Designing an antibody against a Chloroflexota L11 methyltransferase

The target is a 50S ribosomal protein L11 methyltransferase from a Chloroflexota bacterium, or possibly one domain of it. The site centers on a helical stretch from A12 to S26, where the acidic E15, D16 and E23 lie among the nonpolar A12, I13, L18 and A22. Nearby loops and a strand border it.

Target sequence: MKIDLYIARGDAIAEDALTVIAEGASSAGLDDAAIETIEVASDDEARALRCLGSPTIRVEGLDIEYGEREPPETTSGDRYYSTPEGWRRLPTAGMVAFAIRETRARLGGGS

The binder is an antibody Fv, with starting sequences: VH: QVQLVQSGAELKKPGSSVKVSCKASGYNIKLHSMNWVKQAPGQGLEWIGRIFALLGSTHYNQDFKDKATLTVDKSTNTAYMELSSLRSEDTAVYYCARKQYSALSDWGQGTLVTVSS VL: DIQMTQSPSTLSASVGDRVTITCKASENVGSFLSWYQQKPGKAPKLLIYGASFLYTGVPSRFSGSGSGTDFTLTISSLQPDDFATYYCGQSQSYPLTFGQGTKVEVK

Predicted complex (target, then binder):
């Protein structure tokens, strides 16, 4: 299962984002997840890559927050996630785990 | 509940080395960078470096790159810092700390290293 | 390296006082700024992360504000447990760096 992390060049959140992804993956039983980090150097690259801000996280190509309902607007700027504690620069590990479990069900020919 | 338990105080002679351990419980040590911080007697905090086992990477403060060596043993969930060629100015309390939320969220109790002849 | 400058270095206060400590970064650190409390013989303890987010278990009388280069820690009503040394720290870039500390002591 492939997980893509889109990070603006020089964004200090990168290591924390990797931690959250790895925690979510482990909690969903995916300890060997292939995590690819994609650097986004400009708003033009953000448009080409469909980056929704830094960090953007996709599981098998689907954004963990929006899924198939991604907004059309792109940016290399900061992204915030709606978490139980309010708006944060990172999703929860639970949001990542949920996206992985939903993707597993979809790919397994689900129900 | 995350807990970091460090090895005990060390009394060392100049020129020797010391290896301080930091055993983590309540989380998998590979998933968060482990940071090391020096506090000399009566002084502030000085970052030594970090090891991030998930990335297989280590980053040192330039002032410590020839002094400190950071390692992790994932099988025992333990981080280590080795200080080489000890001098009197290495006398300090040394802390391990887990990085979370771009901050040092959990700290060990500290290890006093005393270097004297 | 990003230099972190705290003021004041020492602050005398009474229980119930509003205490304000400032931290200035030599370069823009965005919101990658944390506040720590340290008591003698003890490890530092995280209070505030991301400039303004209260860490779990920290009393709500602590608050943080600022972004970029100028940051403030506020204790709205000082309690006996709050006499300690406070440090700011930046995590925008390596090396991580800390302010020199602010000792809050009994008036």
């Amino acid at each position: 299962m492939k997980i893509d992390l889109y990070i603006a060049r020089g964004d200090a959140i990168a290591e924390d984002a990797l931690t959250v992804i790895a925690e979510g993956a482990s909690s969903a039983g995916l300890d060997d997840a292939a995590i690819e980090t994609i650097e986004v150097a400009s708003d033009d690259e953000a448009r080409a890559l469909r980056c929704l801000g830094s960090p953007t996280i996709r599981v098998e190509g689907l954004d963990i927050e929006y899924g198939e309902r991604e907004p059309p607007e792109t940016t290399s700027g900061d992204r915030y996630y709606s978490t139980p504690e309010g708006w944060r620069r990172l999703p929860t590990a639970g949001m990542v785990a949920f996206a992985i479990r939903e993707t597993r069900a979809r790919l397994g020919g689900g129900s | 509940q995350v807990q970091l338990v460090q090895s005990g105080a060390e009394l060392k002679k100049p020129g020797s080395s010391v290896k301080v351990s930091c055993k983590a419980s309540g989380y998998n040590i590979k998933l968060h960078s482990m940071n090391w911080v020096k506090q000399a007697p009566g002084q502030g905090l000085e970052w030594i470096g970090r090891i991030f086992a998930l990335l297989g990477s280590t980053h040192y403060n330039q002032d410590f790159k020839d002094k400190a060596t950071l390692t992790v043993d994932k099988s025992t969930n333990t981080a280590y810092m080795e200080l080489s060629s000890l001098r009197s100015e290495d006398t300090a309390v040394y802390y391990c700390a887990r990085k979370q939320y771009s901050a040092l969220s959990d700290w060990g109790q500290g290890t006093l290293v005393t270097v004297s002849s | 390296d990003i230099q972190m400058t705290q003021s004041p270095s020492t602050l005398s206060a009474s229980v119930g006082d509003r205490v304000t400590i400032t931290c200035k970064a030599s370069e823009n650190v965005g919101s990658f700024l944390s506040w720590y409390q340290q008591k003698p013989g003890k490890a530092p303890k995280l209070l505030i992360y991301g400039a303004s987010f209260l860490y779990t278990g920290v009393p709500s009388r602590f608050s943080g504000s600022g972004s970029g280069t100028d940051f403030t820690l506020t204790i709205s009503s000082l309690q006996p447990d709050d006499f300690a040394t406070y440090y700011c720290g930046q995590s925008q870039s390596y090396p991580l760096t800390f302010g020199q500390g602010t000792k809050v002591e009994v008036k």

Heavy-chain residues carry the prefix H: and light-chain residues L:, numbered sequentially along each chain; residues without a prefix belong to the target. Each mutant is built from and compared with the parent, the best design so far. All structures and binding effects here are computed, and only experiments could confirm them.

At the start, H:R50 and H:K99 form salt bridges with E15, and L:Y94 hydrogen-bonds to it. H:L31, H:H32, H:L54 and H:L55 lie along the helix from L18 to E23, while L:F32 covers its beginning.

The mutant H:H32T/H:L54H is expected to be a much weaker binder. In the parent, H:H32 in CDR-H1 rests against T19 and hydrogen-bonds to E23, while H:L54 in CDR-H2 covers L18 and A22. Threonine may be too short to reach E23, and histidine is polar for a leucine's job, but the mutant has no reliable pose in which to check either idea.

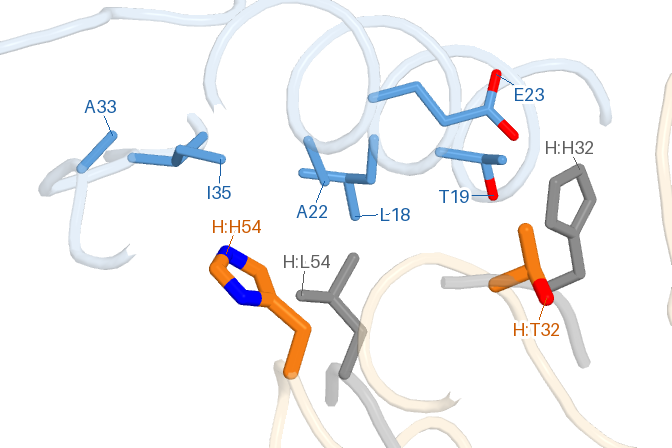
H:H32T/H:L54H near target L18, T19, A22 and E23, with old side chains in gray, new ones in orange and target residues in blue. The close-ups each come from a single predicted structure, whose polar contacts are dashed; the description keeps to bonds found in a majority of the models.

With H:Y101P/L:F53V, we again expect a far weaker binder. H:Y101 only grazes D16, and L:F53 in CDR-L2 leans on R88. The new complex cannot be modelled with confidence. Proline could distort CDR-H3, and valine offers arginine less surface than a ring does.

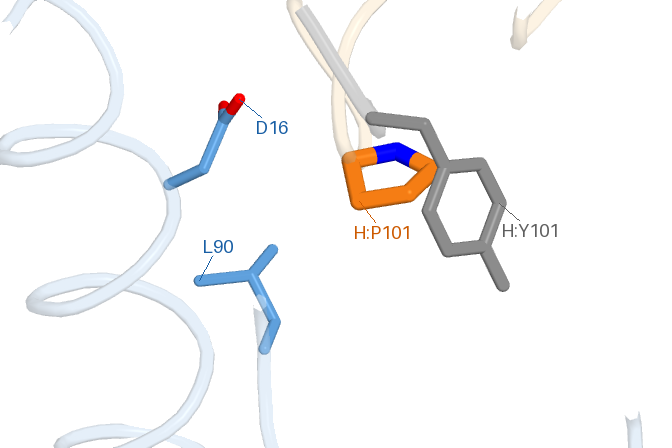
H:Y101P with target D16 and L90.

H:S33R/L:F32Y is expected to be a weaker binder, although it adds polar contacts. Serine at H:33 hardly meets E15, whereas arginine forms salt bridges with E15 and D16. Tyrosine at L:32 keeps the packing on A12 and I13 and adds hydrogen bonds to D11 and R89. However, H:K99 loses its bridge to E15, perhaps displaced by the arginine. Burying polar groups also costs them their water, so new bonds need not bring a net gain.

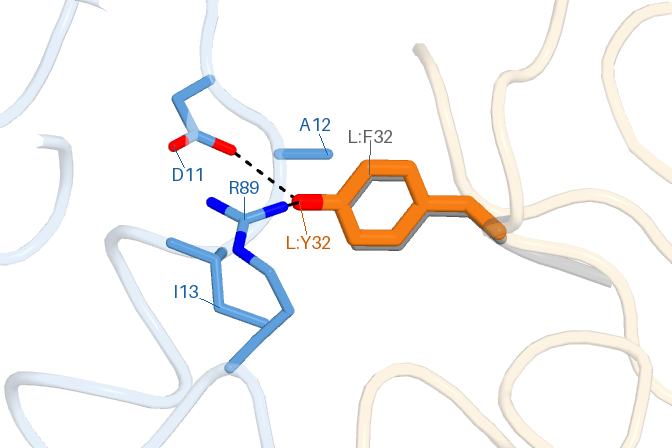
L:F32Y among target D11, A12, I13 and R89.

A much weaker binder is the expectation for H:L54H/L:Y49R. The framework residue L:Y49 only skirts E85 and R88, and an arginine there could attract one while repelling the other. No dependable pose emerges. Histidine at H:54 has now accompanied a large loss with different partner swaps, which casts suspicion on it without isolating it.

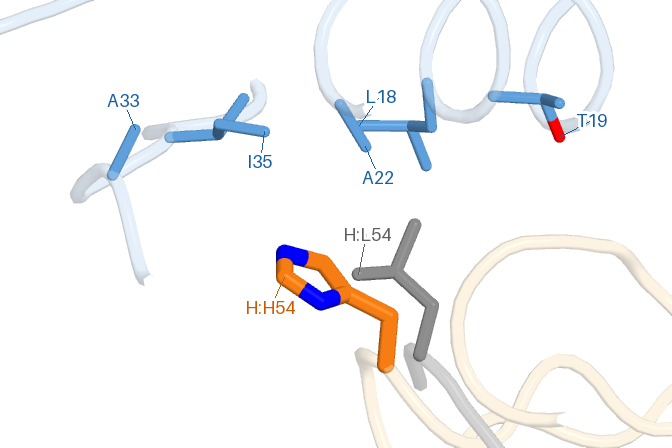
H:L54H near target L18, A22 and I35.

L:F32G/L:F53L is also expected to be a far weaker binder, and its placement on the target is uncertain. Glycine removes the CDR-L1 ring that covers A12 and I13, while leucine replaces the ring against R88. Lost nonpolar contact is a plausible cause.

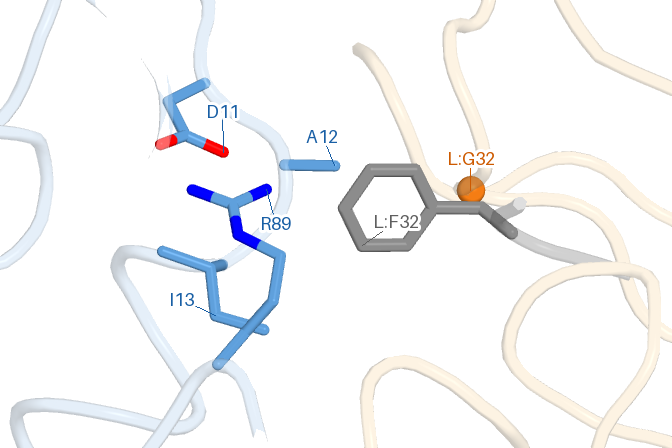
L:F32G beside target A12 and I13.

For H:S102D/L:Y49E, the prediction is a much weaker binder. H:S102 in CDR-H3 hydrogen-bonds to D16 through both backbone and side chain. Aspartate would put a negative charge beside that acid, and glutamate at L:49 could do the same near E85. Repulsion is only an inference, since the pose is unresolved.

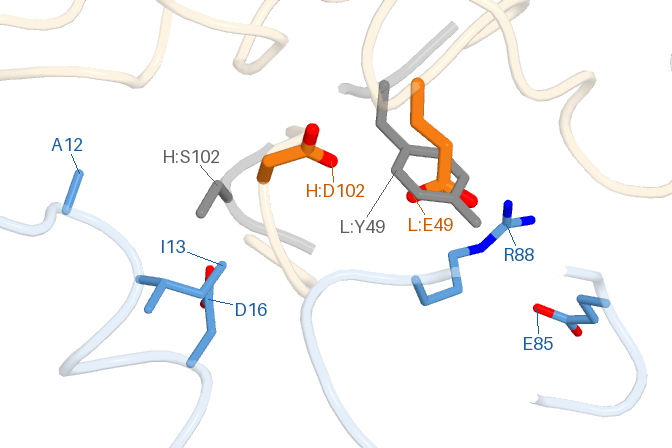
H:S102D/L:Y49E with target D16, E85 and R88.

H:R50K/H:L55Y is expected to be a far weaker binder. Lysine keeps the charge at H:50 in CDR-H2, yet the salt bridge with E15 fades to a glancing contact. Tyrosine at H:55 retains L18 and reaches I35, but the pose shifts: H:L54 leaves A22, H:L31 leaves E23, and L:Y94 loses its hydrogen bond to E15. Arginine's reach may matter here, or the bulky tyrosine may push the binder out of register.

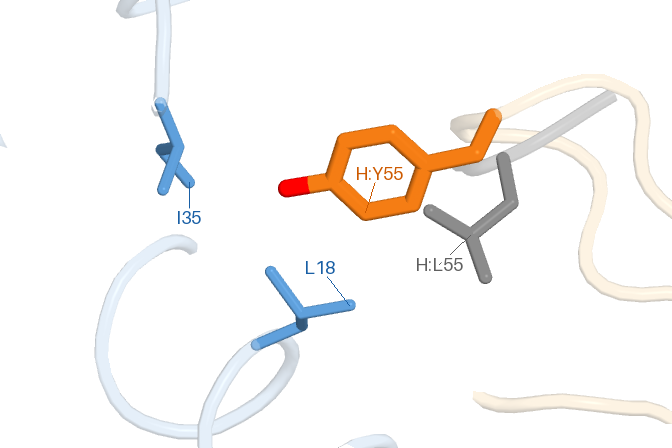
H:L55Y with target L18 and I35.

From H:L55Q/L:F32L we expect a much weaker binder, for which no trustworthy pose is found. Glutamine puts a polar amide where leucine meets L18. At L:32, leucine remains nonpolar but may not reproduce the flat face that phenylalanine presents to A12 and I13.

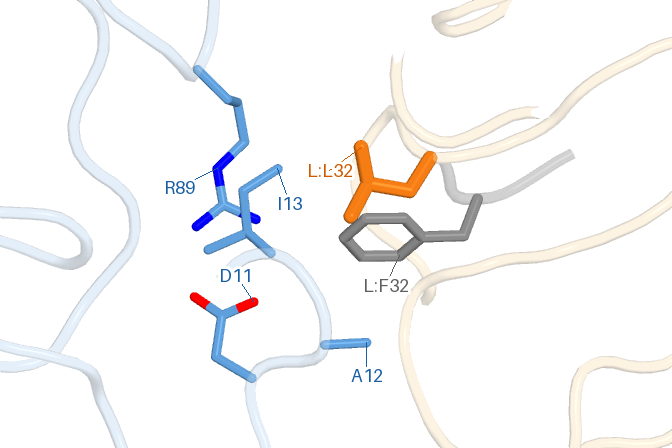
L:F32L next to target A12 and I13.

H:H32D/L:S91R likewise gives what is expected to be a far weaker binder. Aspartate replaces the histidine bonded to E23 and would probably repel that acid. In CDR-L3, a long arginine replaces a serine that just brushes A12 and may lack room. The modelled complex is too uncertain to distinguish these explanations.

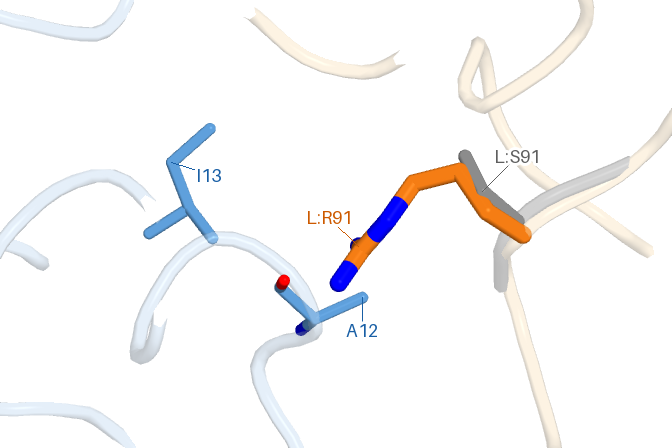
L:S91R laid onto the parent's pose, near target A12 and I13.

H:Y101E/L:Q92S is expected to be a stronger binder and becomes the parent. Both positions are peripheral. Glutamate at H:101 lightly touches D16, as tyrosine did, and also L90; serine at L:92 stays near A12 but no longer grazes G10. Meanwhile H:K99 moves its salt bridge from E15 to D16. These small changes do not clearly explain the gain.

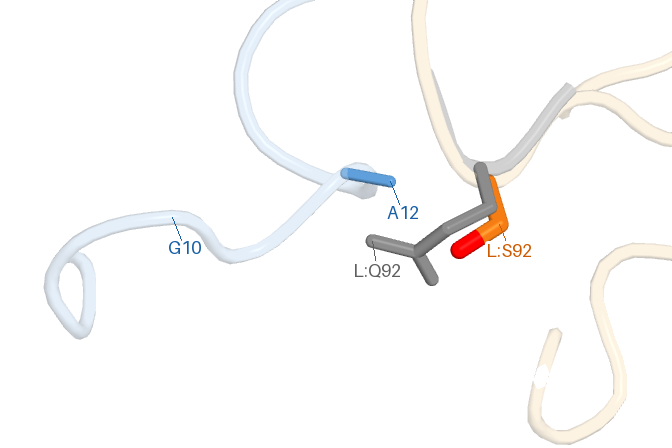
L:Q92S near target G10 and A12.

Adding H:S33F/H:S102G yields what is expected to be a stronger binder, and these swaps are kept too. Serine at H:33 has no lasting contact, whereas phenylalanine packs against E15 and L18. Glycine at H:102 gives up the side-chain hydrogen bond to D16 but keeps the backbone one. H:F52 moves from E15 to L18, and H:L31 trades its T19 bond and E23 contact for packing on A22 and S26. The ring plausibly fills a gap along the helix, though glycine may share the credit. In this parent, H:K99 again pairs with E15.

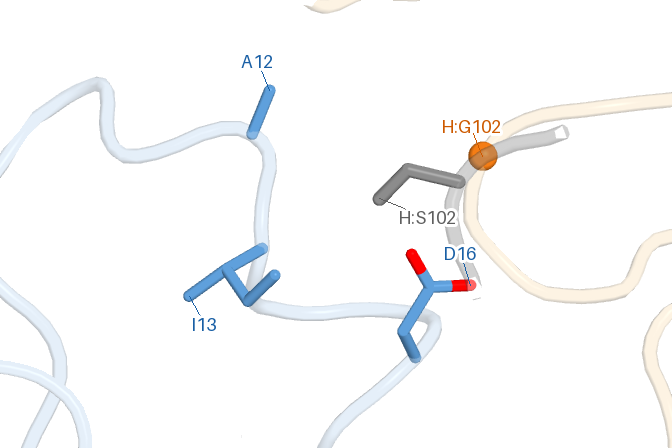
H:S102G with target A12, I13 and D16.

L:S91D/L:Y94K is expected to bind about as well as the parent, which stays in place. Lysine at L:94 replaces tyrosine's hydrogen bond and packing on E15 with a salt bridge, but aspartate at L:91 brings a like charge close to the same glutamate. The attraction and repulsion may cancel.

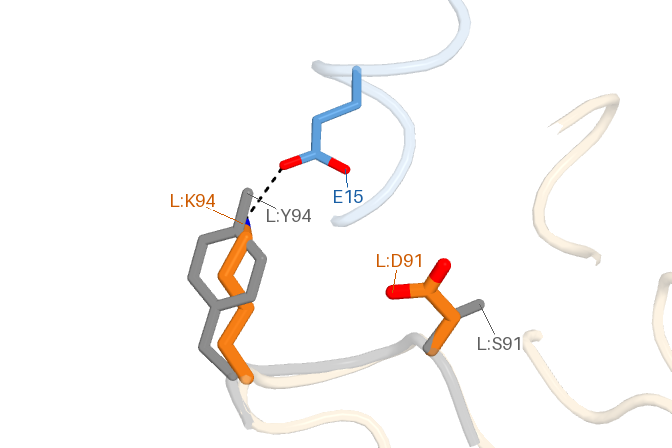
L:Y94K/L:S91D around target E15.

We expect a weaker binder from L:F32I/L:S91F. Isoleucine at L:32 loses the packing on A12 and I13, keeping only a faint touch on A12. Phenylalanine at L:91 makes little more of A12 than serine did, so a ring there apparently cannot stand in for the one removed.

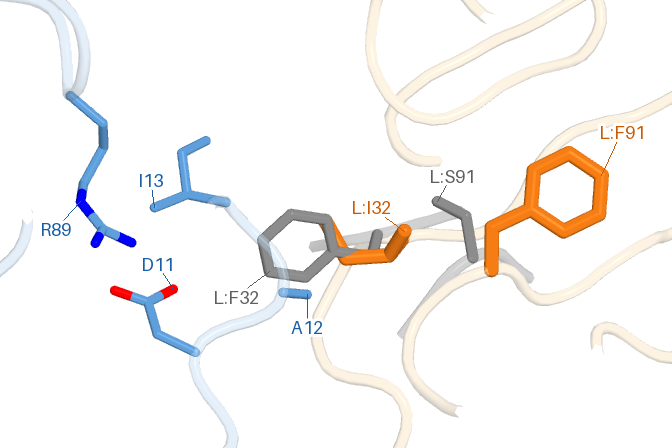
L:F32I/L:S91F near target A12 and I13.

H:L54S/H:G102A is expected to be a much weaker binder. Serine scarcely reaches A22, which leucine covers, while alanine at H:102 preserves the backbone bond to D16. The visible loss is thus at H:54, although the added methyl group could also strain CDR-H3.

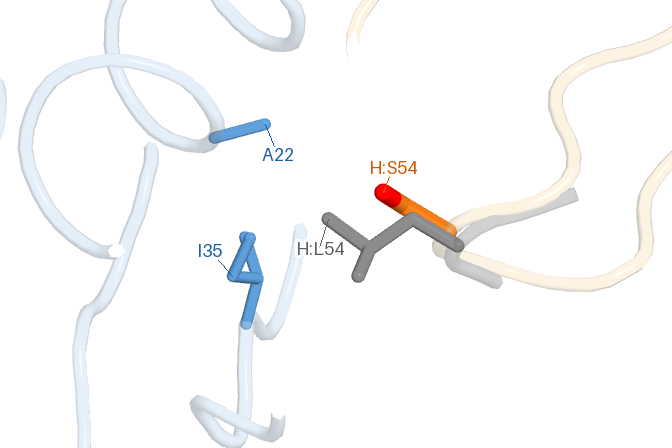
H:L54S with target A22 and I35.

For H:F33P/H:G102V, the expectation is a weaker binder. Proline only skims E15 and T19 and leaves L18. H:L31 and H:F52 return toward their starting contacts, and H:K99 loses E15. Valine keeps the backbone bond to D16 and even packs against it, so losing the H:33 ring seems the likelier cause.

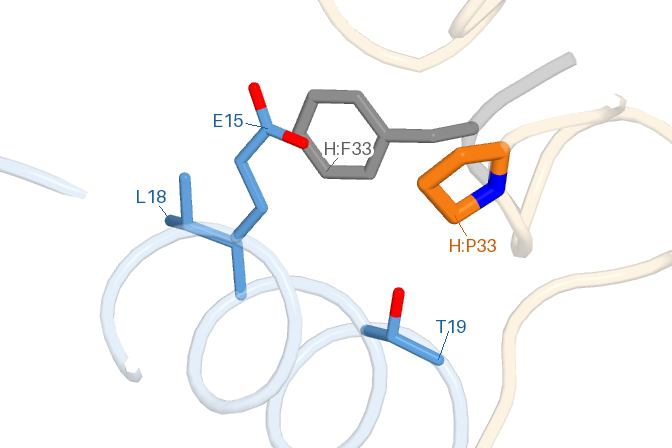
H:F33P beside target E15, L18 and T19.

L:G30R/L:Y94H is expected to be a stronger binder and takes over as parent. Glycine at L:30 in CDR-L1 makes no stable contact, but arginine reaches out to form salt bridges with D11 and D78. It also approaches the positive R89, a cost the neighboring acids may offset. Histidine at L:94 keeps the hydrogen bond to E15 with less packing. The new bridges are the most evident explanation, though neither swap is tested alone.

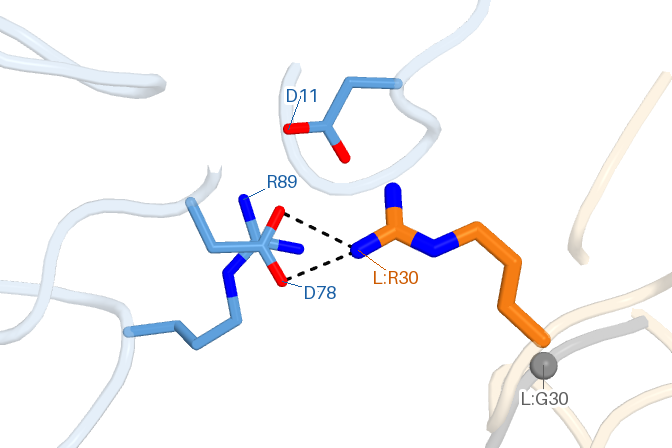
L:G30R with target D11, D78 and R89.

With H:H32Y/H:F33A, a far weaker binder is expected. Tyrosine at H:32 preserves the T19 contact and the bond to E23, and adds packing on E23. Alanine at H:33, however, abandons L18 and hardly reaches E15. H:L31 leaves S26 and L:H94 loses its bond to E15, while hydrogen bonds gained from H:L31 to T19 and L:Y49 to R88 evidently do not compensate. Again the missing ring looks important.

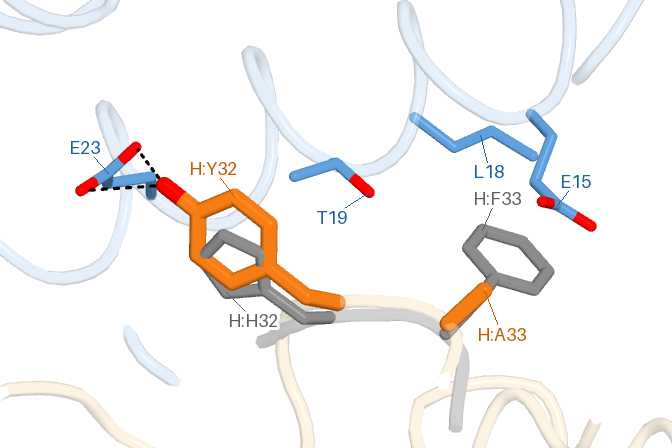
H:H32Y/H:F33A with target E15, L18, T19 and E23.

H:F33I/H:L54P is expected to be a much weaker binder. Isoleucine packs on E15 and T19 but misses L18, and proline at H:54 loses hold of A22. H:K99 switches from E15 to D16, L:H94 lets go of E15, and H:H32 leaves T19. Both new residues are nonpolar, which suggests that shape matters as well as hydrophobicity.

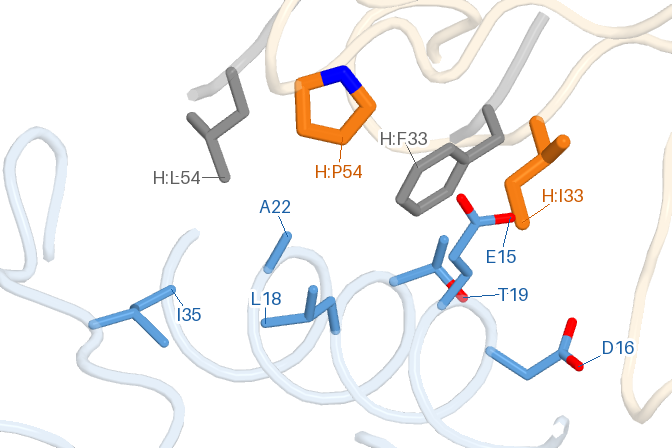
H:F33I/H:L54P near target E15, L18, T19 and A22.

The best design overall carries H:S33F/H:Y101E/H:S102G/L:G30R/L:Q92S/L:Y94H. It has a confidently modelled interface and is expected to be a much stronger binder than the starting antibody.

Its sequences are: VH: QVQLVQSGAELKKPGSSVKVSCKASGYNIKLHFMNWVKQAPGQGLEWIGRIFALLGSTHYNQDFKDKATLTVDKSTNTAYMELSSLRSEDTAVYYCARKQEGALSDWGQGTLVTVSS VL: DIQMTQSPSTLSASVGDRVTITCKASENVRSFLSWYQQKPGKAPKLLIYGASFLYTGVPSRFSGSGSGTDFTLTISSLQPDDFATYYCGQSSSHPLTFGQGTKVEVK

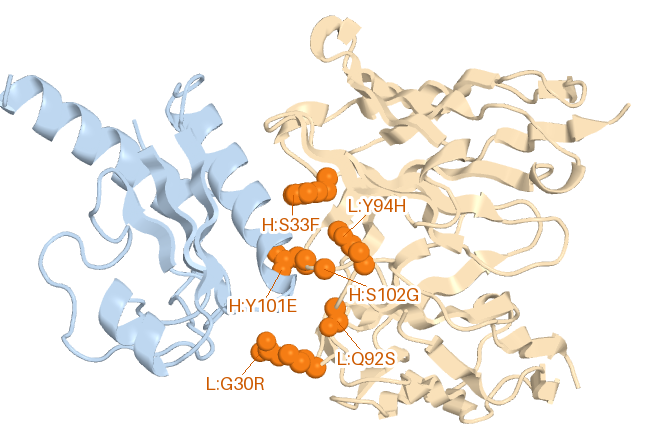
The whole final complex, with the target in pale blue, the binder in pale orange and side chains that differ from the start as orange spheres.

For this target, the predictions favor well-fitted nonpolar cover along the helix, with positive or hydrogen-bonding partners for its acids. Phenylalanine suits H:33, against E15 and L18, and L:32, against A12 and I13. H:F52 adds to the cover on L18, while leucines at H:31, H:54 and H:55 meet A22, S26 and I35. E15 is held by H:R50, H:K99 and a hydrogen-bond donor at L:94, and E23 by H:H32. D16 takes a backbone bond from H:102, where glycine suffices, and arginine at L:30 extends the interface to D11 and D78.

The predictions argue against replacing either phenylalanine at H:33 or L:32, giving up leucine at H:54, placing acids directly against E15, D16 or E23, and adding charges that disturb existing salt bridges. Because every mutant combines swaps, these preferences are inferences, best supported where several different substitutions at one position point the same way.